Engineer: The target is dTDP-4-dehydrorhamnose reductase from Bacillota. Its site combines an exposed strand, hydrophobic patches and several basic side chains, and faces a 93-residue minibinder.

Target sequence: MKERIIVTGANGQLGKQVVEELSSDVYEIYPFDKHALDITNMSQVMHILKQIHPHVIIHCAAYTKVDAAEEEEELAYLVNAIGTRNVAVASQNLGAKFVYISTDYVFPGDKMDGYHEFYTPAPVNVYGASKYVGELFVKELHNKYFIIRTSWLYGKYGNNFVKTMIRLGKEKDSVTVVADQVGSPTYVTDLIAVIKKLMNTSLYGTYHVSNRGSCSWFEFAQKIFSHINIKVKVLPVSTEEFGARATRPKYSIFQHRMLQLNGFSQMPSWEEGLERFFIETKSH

Starting binder: DLSDVKVQIVVDPDFPDDPDEEIFYWMVWYKGRIFVGEVTVSKDASRIKLFLAYRRGGRVRVWIRYLRYPPRPRFSFAELERILKRFVRSVVR

Backbone model:
């Protein structure tokens, strides 16, 4: 008998790869993009979840435009907080496990040594705040949940930093990258490996999941270009000089305390994850 | 001739994952000023949103324009640069 899994945000980079990797003899996958399921419509959410009666919901759907959120605050909260609340309530009513994908933006970014899961969030932009309210709804309204905070996500699908740098490197002689923000890149394949393990357990709670180690966006760009043998100058710019609309945390580094406490293997390094990305996607 | 507008794409440190659109960020130099530009392109490249912002002291000025095109596979970055430069010149006095 196959376990039934709903994936929201199924056309995004994480959701699409989740659908691909979990499709098997063990799971029956029900993918929904925003056109097939409007998570802000409680009646539609209840109807679809009742009809499928899922064992697990992997909730990847989100408003992800960090800078636009500063001027579209109501929409960011409607999707990230209320939409998450609606799915969590419907999931709880049906007894399904609930995996919520959250963000490093729940933290202010003032700790050079990073954040474990027991630090109190204090988001500094609208996007982070909206995702954090979603976390609070999940904790309050669901008792079989996994809140998974990740950072600097990239993979073979969707739009991401790695694919953009590859494209720019092929078209331009130089690229400009912010150089004073430090975080941990996360290869989607490594994140999915943890999701698969967790969803088959009763080890509910909040988890930080990223590749191990840290770098700046500038260092990450240089490493990407070293893999593809393209002569491109990487030019630094400061966060202040660039002047993005939303406040960016300076340090987006995770400590993986809950994974450690529950006996999970150490996450691969960000360098190893990037190497595997190029091998597995043949992005040369 | 658009040589009086200088643009440089800046890769956003938090690149949005939106299956329907791509957003590209730019620094723009024109008439001795530095602006932040955003060029949003729909998946089928039929719609472009142009955003330009200038900050001086506590003051912010914003210009926005929407463009429509026949669907196409994509715009090159050189094409997006030209579109952005024309926009800047048309709105900044």
């Amino acid at each position: 008998m196959k376990e039934r899994i709903i994936v929201t945000g199924a056309n995004g980079q994480l959701g699409k790869q989740v659908v691909e990797e979990l499709s098997s003899d063990v799971y029956e996958i029900y993918p929904f993009d925003k056109h097939a399921l409007d998570i802000t419509n409680m009646s539609q959410v209840m109807h679809i979840l009742k009809q499928i009666h899922p064992h697990v919901i992997i909730h990847c759907a989100a408003y992800t435009k960090v800078d636009a959120a500063e001027e579209e605050e109501e929409l960011a909260y409607l999707v990230n907080a209320i939409g998450t609340r609606n799915v969590a309530v419907a999931s709880q009513n049906l007894g399904a496990k609930f995996v919520y994908i959250s963000t490093d933006y729940v933290f202010p970014g003032d700790k050079m040594d990073g954040y474990h899961e027991f630090y109190t969030p204090a988001p500094v932009n609208v996007y982070g705040a909206s995702k954090y309210v979603g976390e609070l709804f999940v904790k309050e309204l669901h008792n079989k949940y996994f809140i998974i905070r990740t950072s600097w996500l990239y993979g073979k699908y969707g739009n991401n930093f790695v694919k953009t740098m590859i494209r720019l490197g092929k078209e331009k002689d130089s690229v400009t990258v912010v150089a004073d923000q430090v975080g941990s890149p996360t290869y989607v394949t490594d994140l999915i490996a943890v999701i698969k393990k967790l969803m088959n357990t009763s080890l509910y709670g909040t988890y930080h999941v990223s590749n191990r180690g840290s770098c700046s966006w500038f260092e990450f760009a240089q490493k990407i270009f070293s893999h593809i043998n393209i002569k491109v100058k990487v030019l630094p710019v400061s966060t202040e000089e660039f002047g993005a609309r939303a406040t960016r945390p300076k340090y987006s580094i995770f400590q993986h305390r809950m994974l450690q406490l529950n006996g999970f293997s150490q996450m691969p390094s960000w360098e190893e994850g990037l190497e595997r990305f190029f091998i597995e996607t043949k992005s040369h | 001739d658009l040589s009086d507008v200088k643009v440089q794409i800046v890769v956003d440190p938090d690149f949005p994952d939106d299956p329907d659109e791509e957003i590209f960020y730019w620094m723009v130099w024109y008439k001795g000023r530095i602006f932040v530009g955003e060029v949003t392109v729909s998946k089928d490249a039929s719609r472009i949103k142009l955003f330009l912002a200038y900050r001086r002291g506590g003051r912010v000025r914003v210009w926005i324009r929407y463009l429509r095109y026949p669907p196409r596979p994509r715009f090159s970055f050189a094409e997006l640069e030209r579109i952005l430069k024309r926009f800047v010149r048309s709105v900044v006095r």

Analyst: All structures and outcomes here come from computation, with no experimental measurement. Each variant is compared with the incumbent, the best design so far, and swaps always name binder residues.

Engineer: What does Glu38→Asp + Phe77→Leu do?

Analyst: Glu38 pairs with target Arg245, while helical Phe77 rests against target Arg167, Leu168 and Glu171. Predicted affinity falls. Both replacements keep those partners, though binder Ile9 loses target Lys172. The smaller side chains may fit less snugly.

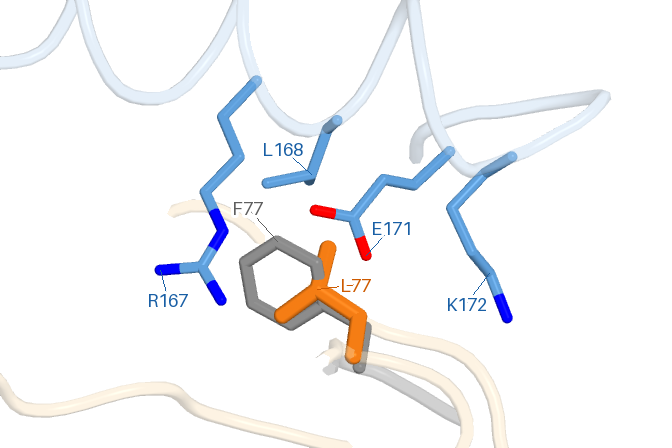
Phe77→Leu beside target Arg167, Leu168 and Glu171, with the old side chain gray, the new orange and target residues blue. Only one of the repeated predictions is pictured each time, with dashes for its possible hydrogen bonds; a bond that most other predictions lack is treated as absent in the text.

Engineer: And Gln8→His + Phe15→Val?

Analyst: Gln8, on the first strand, hydrogen-bonds to target Thr176; loop residue Phe15 touches target Asn160 and Thr164. The variant scores about level. Histidine keeps the bond, while valine only grazes target Arg248, suggesting the phenyl ring contributes little.

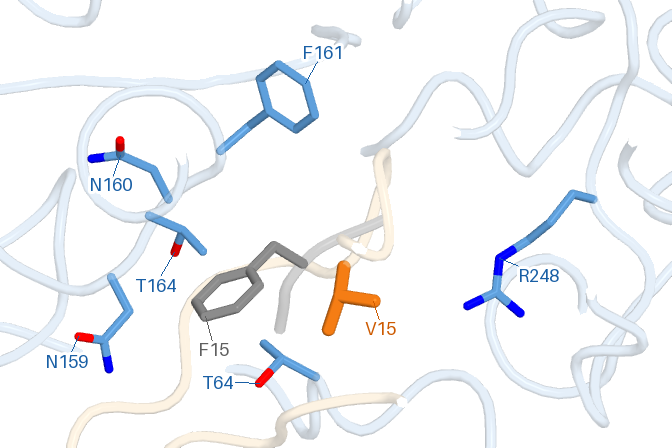
Phe15→Val near target Asn160, Thr164 and Arg248.

Engineer: What about Glu22→Gln + Phe77→Tyr?

Analyst: Both original residues meet target Arg167, Glu22 through a salt bridge. This scores below the incumbent. Tyrosine keeps the ring's contacts, but neutral glutamine loses the bridge, a plausible cost.

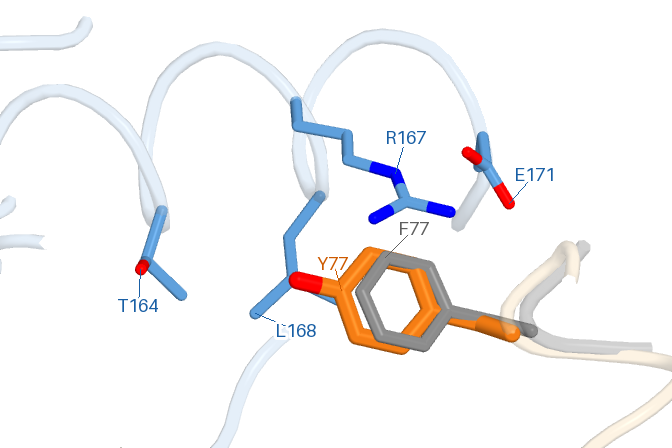
Phe77→Tyr beside target Arg167, Leu168 and Glu171.

Engineer: Suppose it is Phe77→Tyr + Glu81→Leu?

Analyst: Glu81 pairs with target Lys172, one helical turn from where Phe77 meets target Leu168. Predicted affinity falls sharply. Tyrosine again keeps its partners, while leucine finds no steady contact. The lost charge pair probably matters, though neither swap is isolated.

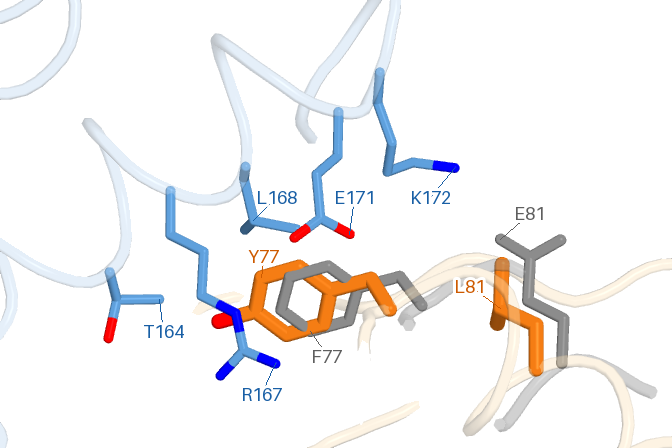
Phe77→Tyr + Glu81→Leu near target Leu168, Glu171 and Lys172.

Engineer: How does Val11→Phe + Arg55→Trp fare?

Analyst: Val11 sits against target Phe161 and Met165 and bonds backbone to backbone with Thr176; Arg55 merely brushes target Gly243 and Arg245. The variant scores far below the incumbent. No reliable bound arrangement emerges, so crowding by the large rings is only a guess.

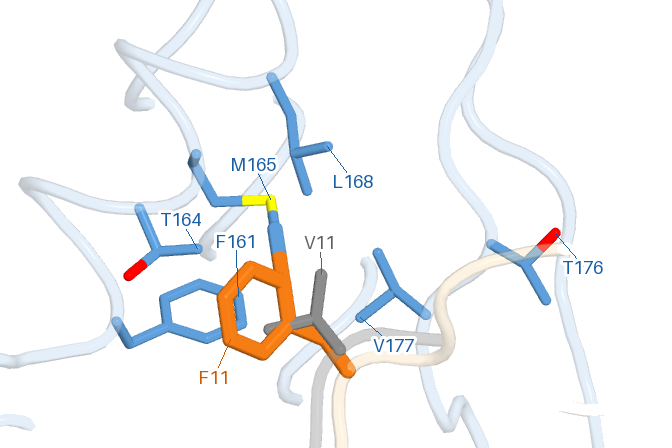
Val11→Phe with target Phe161, Met165 and Thr176.

Engineer: And Asp14→Val + Arg55→His?

Analyst: Loop residue Asp14 touches target Val66 and hydrogen-bonds to Tyr105; Arg55 has only its glancing contacts. Predicted affinity hardly moves. Histidine stays peripheral. Valine loses the bond but adds target Arg248, and binder Val11 gains a backbone bond to target Val178, perhaps compensating.

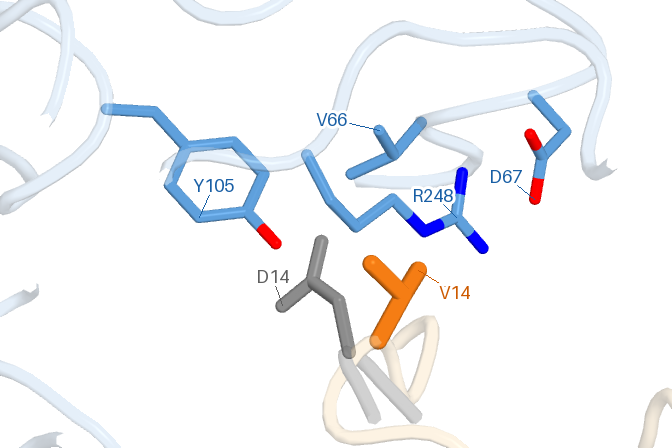
Asp14→Val near target Val66, Tyr105 and Arg248.

Engineer: What about Phe15→Ile + Ile34→Lys?

Analyst: Phe15 lies against target Asn160 and Thr164, and Ile34, on the third strand, has no steady partner. Predicted affinity rises sharply, making this the incumbent. Ile15 adds target Asn159 and Phe161, while binder Lys34 hydrogen-bonds to the backbone of target Glu241. The branched side chain's fit, lysine's long polar reach, or both could be responsible.

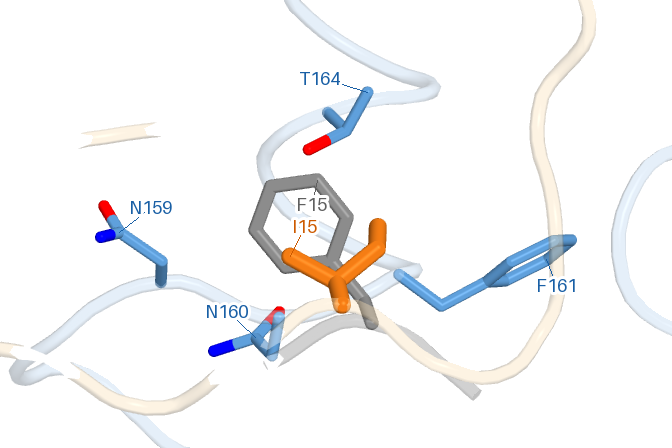
Phe15→Ile among target Asn159, Asn160, Phe161 and Thr164.

Engineer: How about Pro19→His + Phe77→Tyr?

Analyst: Loop residue Pro19 touches target Asn11, and Phe77 the target helix around Leu168. The pair scores below the incumbent. Those contacts persist, but binder Asp18 loses a backbone bond to target Asn159. A looser loop or tyrosine's added hydroxyl might be the cost.

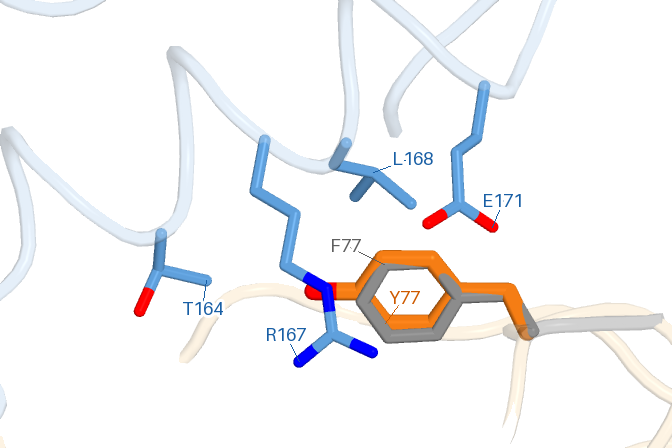
Phe77→Tyr with target Thr164, Arg167, Leu168 and Glu171.

Engineer: And Pro13→Ile + Asp14→Tyr?

Analyst: Pro13 meets target Val178 and Trp217; Asp14 bonds to target Tyr105 and now pairs with Arg248. The result is roughly a tie. Isoleucine reaches target Trp152, Phe161, Trp217 and Phe220, and tyrosine hydrogen-bonds to target Tyr127. Added packing may only offset aspartate's lost interactions.

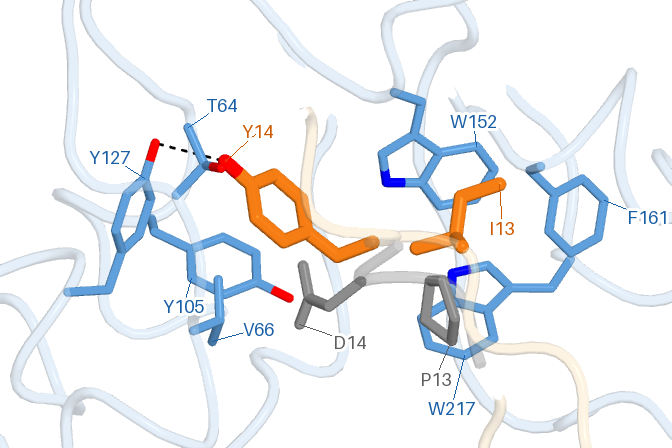
Pro13→Ile + Asp14→Tyr near target Tyr105, Tyr127, Trp152 and Trp217.

Engineer: What happens with Ile9→Ser + Ile15→Ser?

Analyst: Ile9 covers target Leu168 and Lys172, and Ile15 the target patch around Phe161. Predicted affinity falls. Ser9 scarcely reaches the target and Ser15 has no stable contact, so small polar groups probably leave these surfaces uncovered.

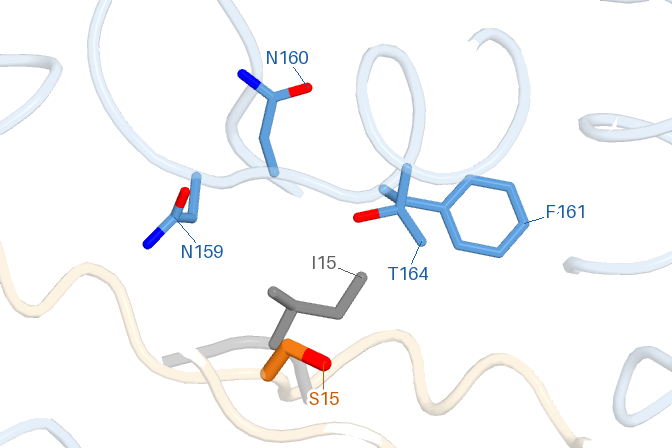
Ile15→Ser beside target Asn160, Phe161 and Thr164.

Engineer: And with Asp12→Phe + Glu21→Tyr?

Analyst: These acids pair with target Arg248 and Lys65 respectively, though Asp12 also sits near the like-charged target Asp67. Predicted affinity holds about steady. Both bridges go, but phenylalanine lies against target Val178, Phe242, Ala244 and Arg248. Packing and reduced repulsion may balance the losses.

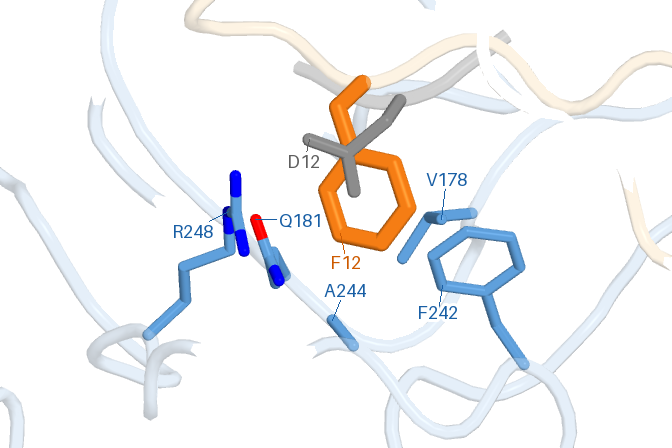
Asp12→Phe among target Val178, Phe242, Ala244 and Arg248.

Engineer: What does Pro13→Gly + Phe51→Arg give?

Analyst: Pro13 touches target Val178 and Trp217; Phe51, on the fourth strand, leans on target Arg245. This scores above the incumbent and replaces it. Arginine keeps that contact despite the like charge and pairs with target Glu71. Glycine touches little, but binder Val11 gains a backbone bond to target Val178. The new salt bridge or a freer backbone could explain the gain.

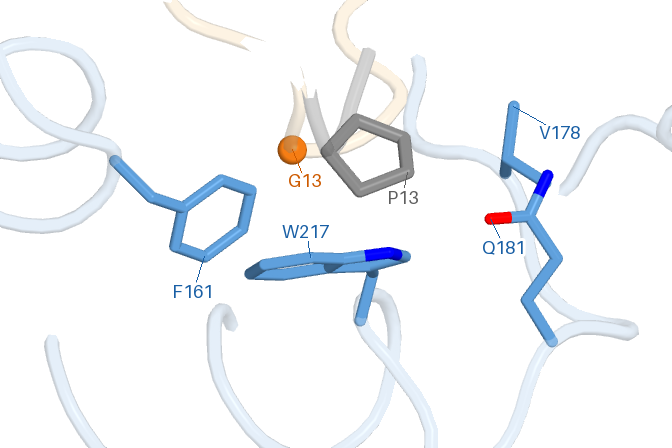
Pro13→Gly near target Phe161, Val178 and Trp217.

Engineer: How about Ile9→Trp + Asp12→Tyr?

Analyst: Ile9 spans target Leu168 and Lys172; Asp12 pairs with target Arg248 and now makes a backbone bond to target Trp217. Predicted affinity falls. Tryptophan retains only Leu168, while tyrosine trades both polar links for a bond to target Gln181. Since an aromatic at 12 is tolerated earlier, tryptophan may be the poorer fit.

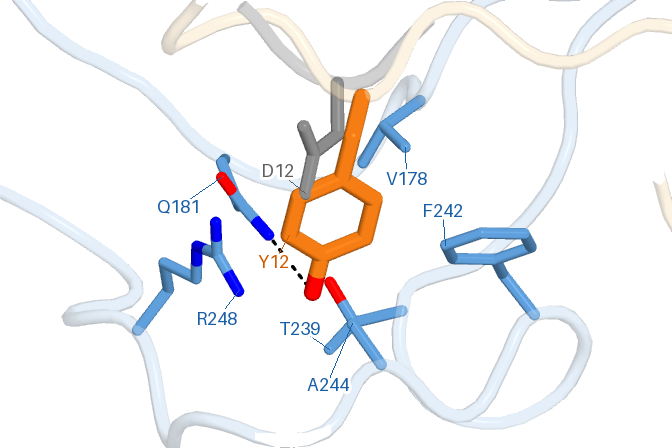
Asp12→Tyr beside target Gln181, Phe242 and Arg248.

Engineer: And Tyr25→Met + Phe75→Tyr?

Analyst: Tyr25, on the second strand, touches target Phe242, and the backbone of Phe75 bonds to target Arg167. The variant scores about even. Methionine covers Phe242 and adds target Ala244, and the backbone bond survives, suggesting neither contact needs the original side chain.

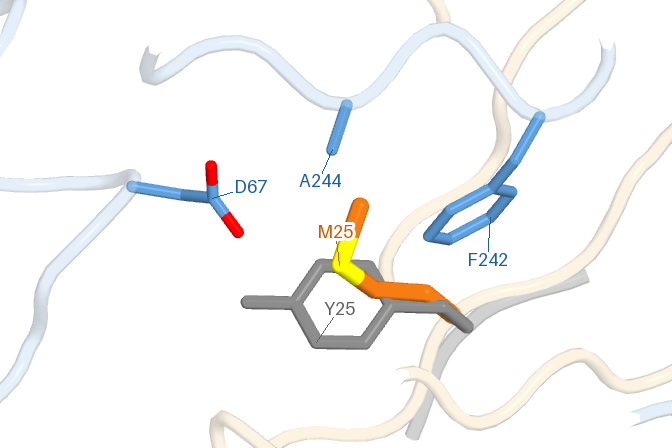
Tyr25→Met near target Phe242 and Ala244.

Engineer: What about Gly13→Arg + Asp17→Gly?

Analyst: Gly13 skims target Phe161 and Trp217. Asp17 nestles against target Gly12 and Gln13, hydrogen-bonding with Gln13 and Thr64. This scores below the incumbent. Both replacements make only faint contact, and binder Asp14 loses target Arg248, so the loop probably loses anchorage.

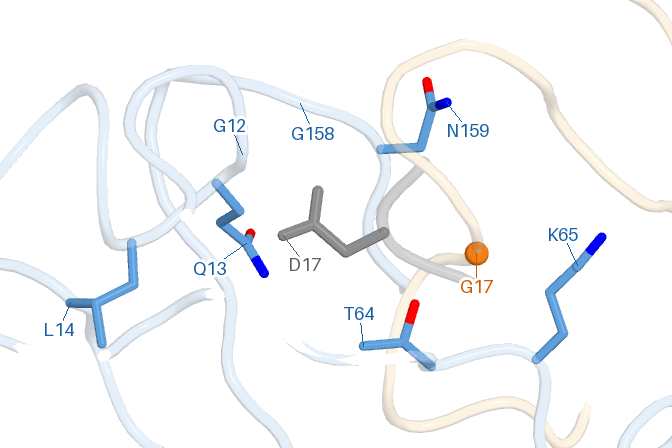
Asp17→Gly beside target Gly12, Gln13 and Thr64.

Engineer: And Val11→Ile + Asp12→Leu?

Analyst: Val11 meets target Phe161, Met165 and the exposed strand, while Asp12 pairs with target Arg248. Predicted affinity is essentially unchanged. Isoleucine keeps the backbone bonds and adds target Leu168; leucine touches only target Phe242. Extra packing and less repulsion from target Asp67 may offset the lost bridge.

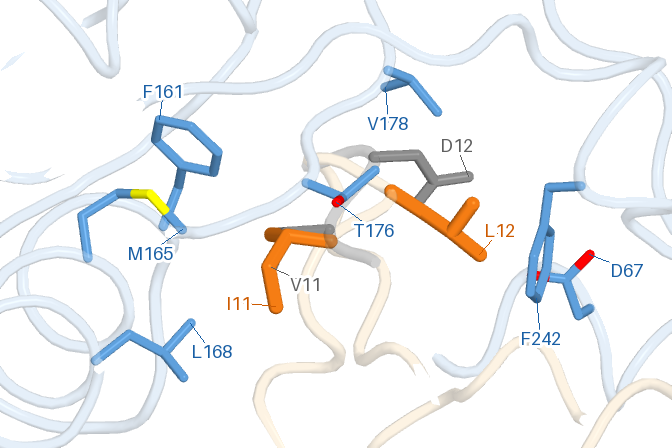
Val11→Ile + Asp12→Leu among target Phe161, Met165, Leu168 and Phe242.

Engineer: Which design is best overall?

Analyst: The one carrying Pro13→Gly + Phe15→Ile + Ile34→Lys + Phe51→Arg. It scores far above the start, with a confidently predicted interface.

Its sequence: DLSDVKVQIVVDGDIPDDPDEEIFYWMVWYKGRKFVGEVTVSKDASRIKLRLAYRRGGRVRVWIRYLRYPPRPRFSFAELERILKRFVRSVVR

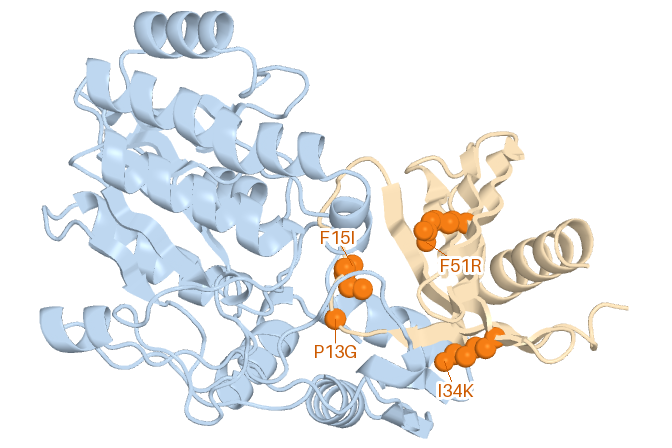
The final complex, with the target pale blue, the binder pale orange and side chains differing from the start as orange spheres.

Engineer: So what does this target want from a binder?

Analyst: Because swaps come in pairs, individual preferences are inferences. The predictions favor a binder strand bonded to target Thr176 and Val178, with medium-sized aliphatic side chains on and just beyond it: isoleucine at 9 and 15, valine or isoleucine at 11. They also favor glycine at 13, Asp17 anchoring the loop, and phenylalanine at 77.

Around that core, they favor binder Glu22, Glu81 and Arg51 opposite target Arg167, Lys172 and Glu71 respectively, with binder Lys34 reaching the target's backbone. Binder positions 12, 14 and 25 appear more permissive. The predictions argue against bulky rings at 9 or 11, serine at 9 and 15, leucine or tyrosine at 77, and removing the acids at 17, 22 or 81.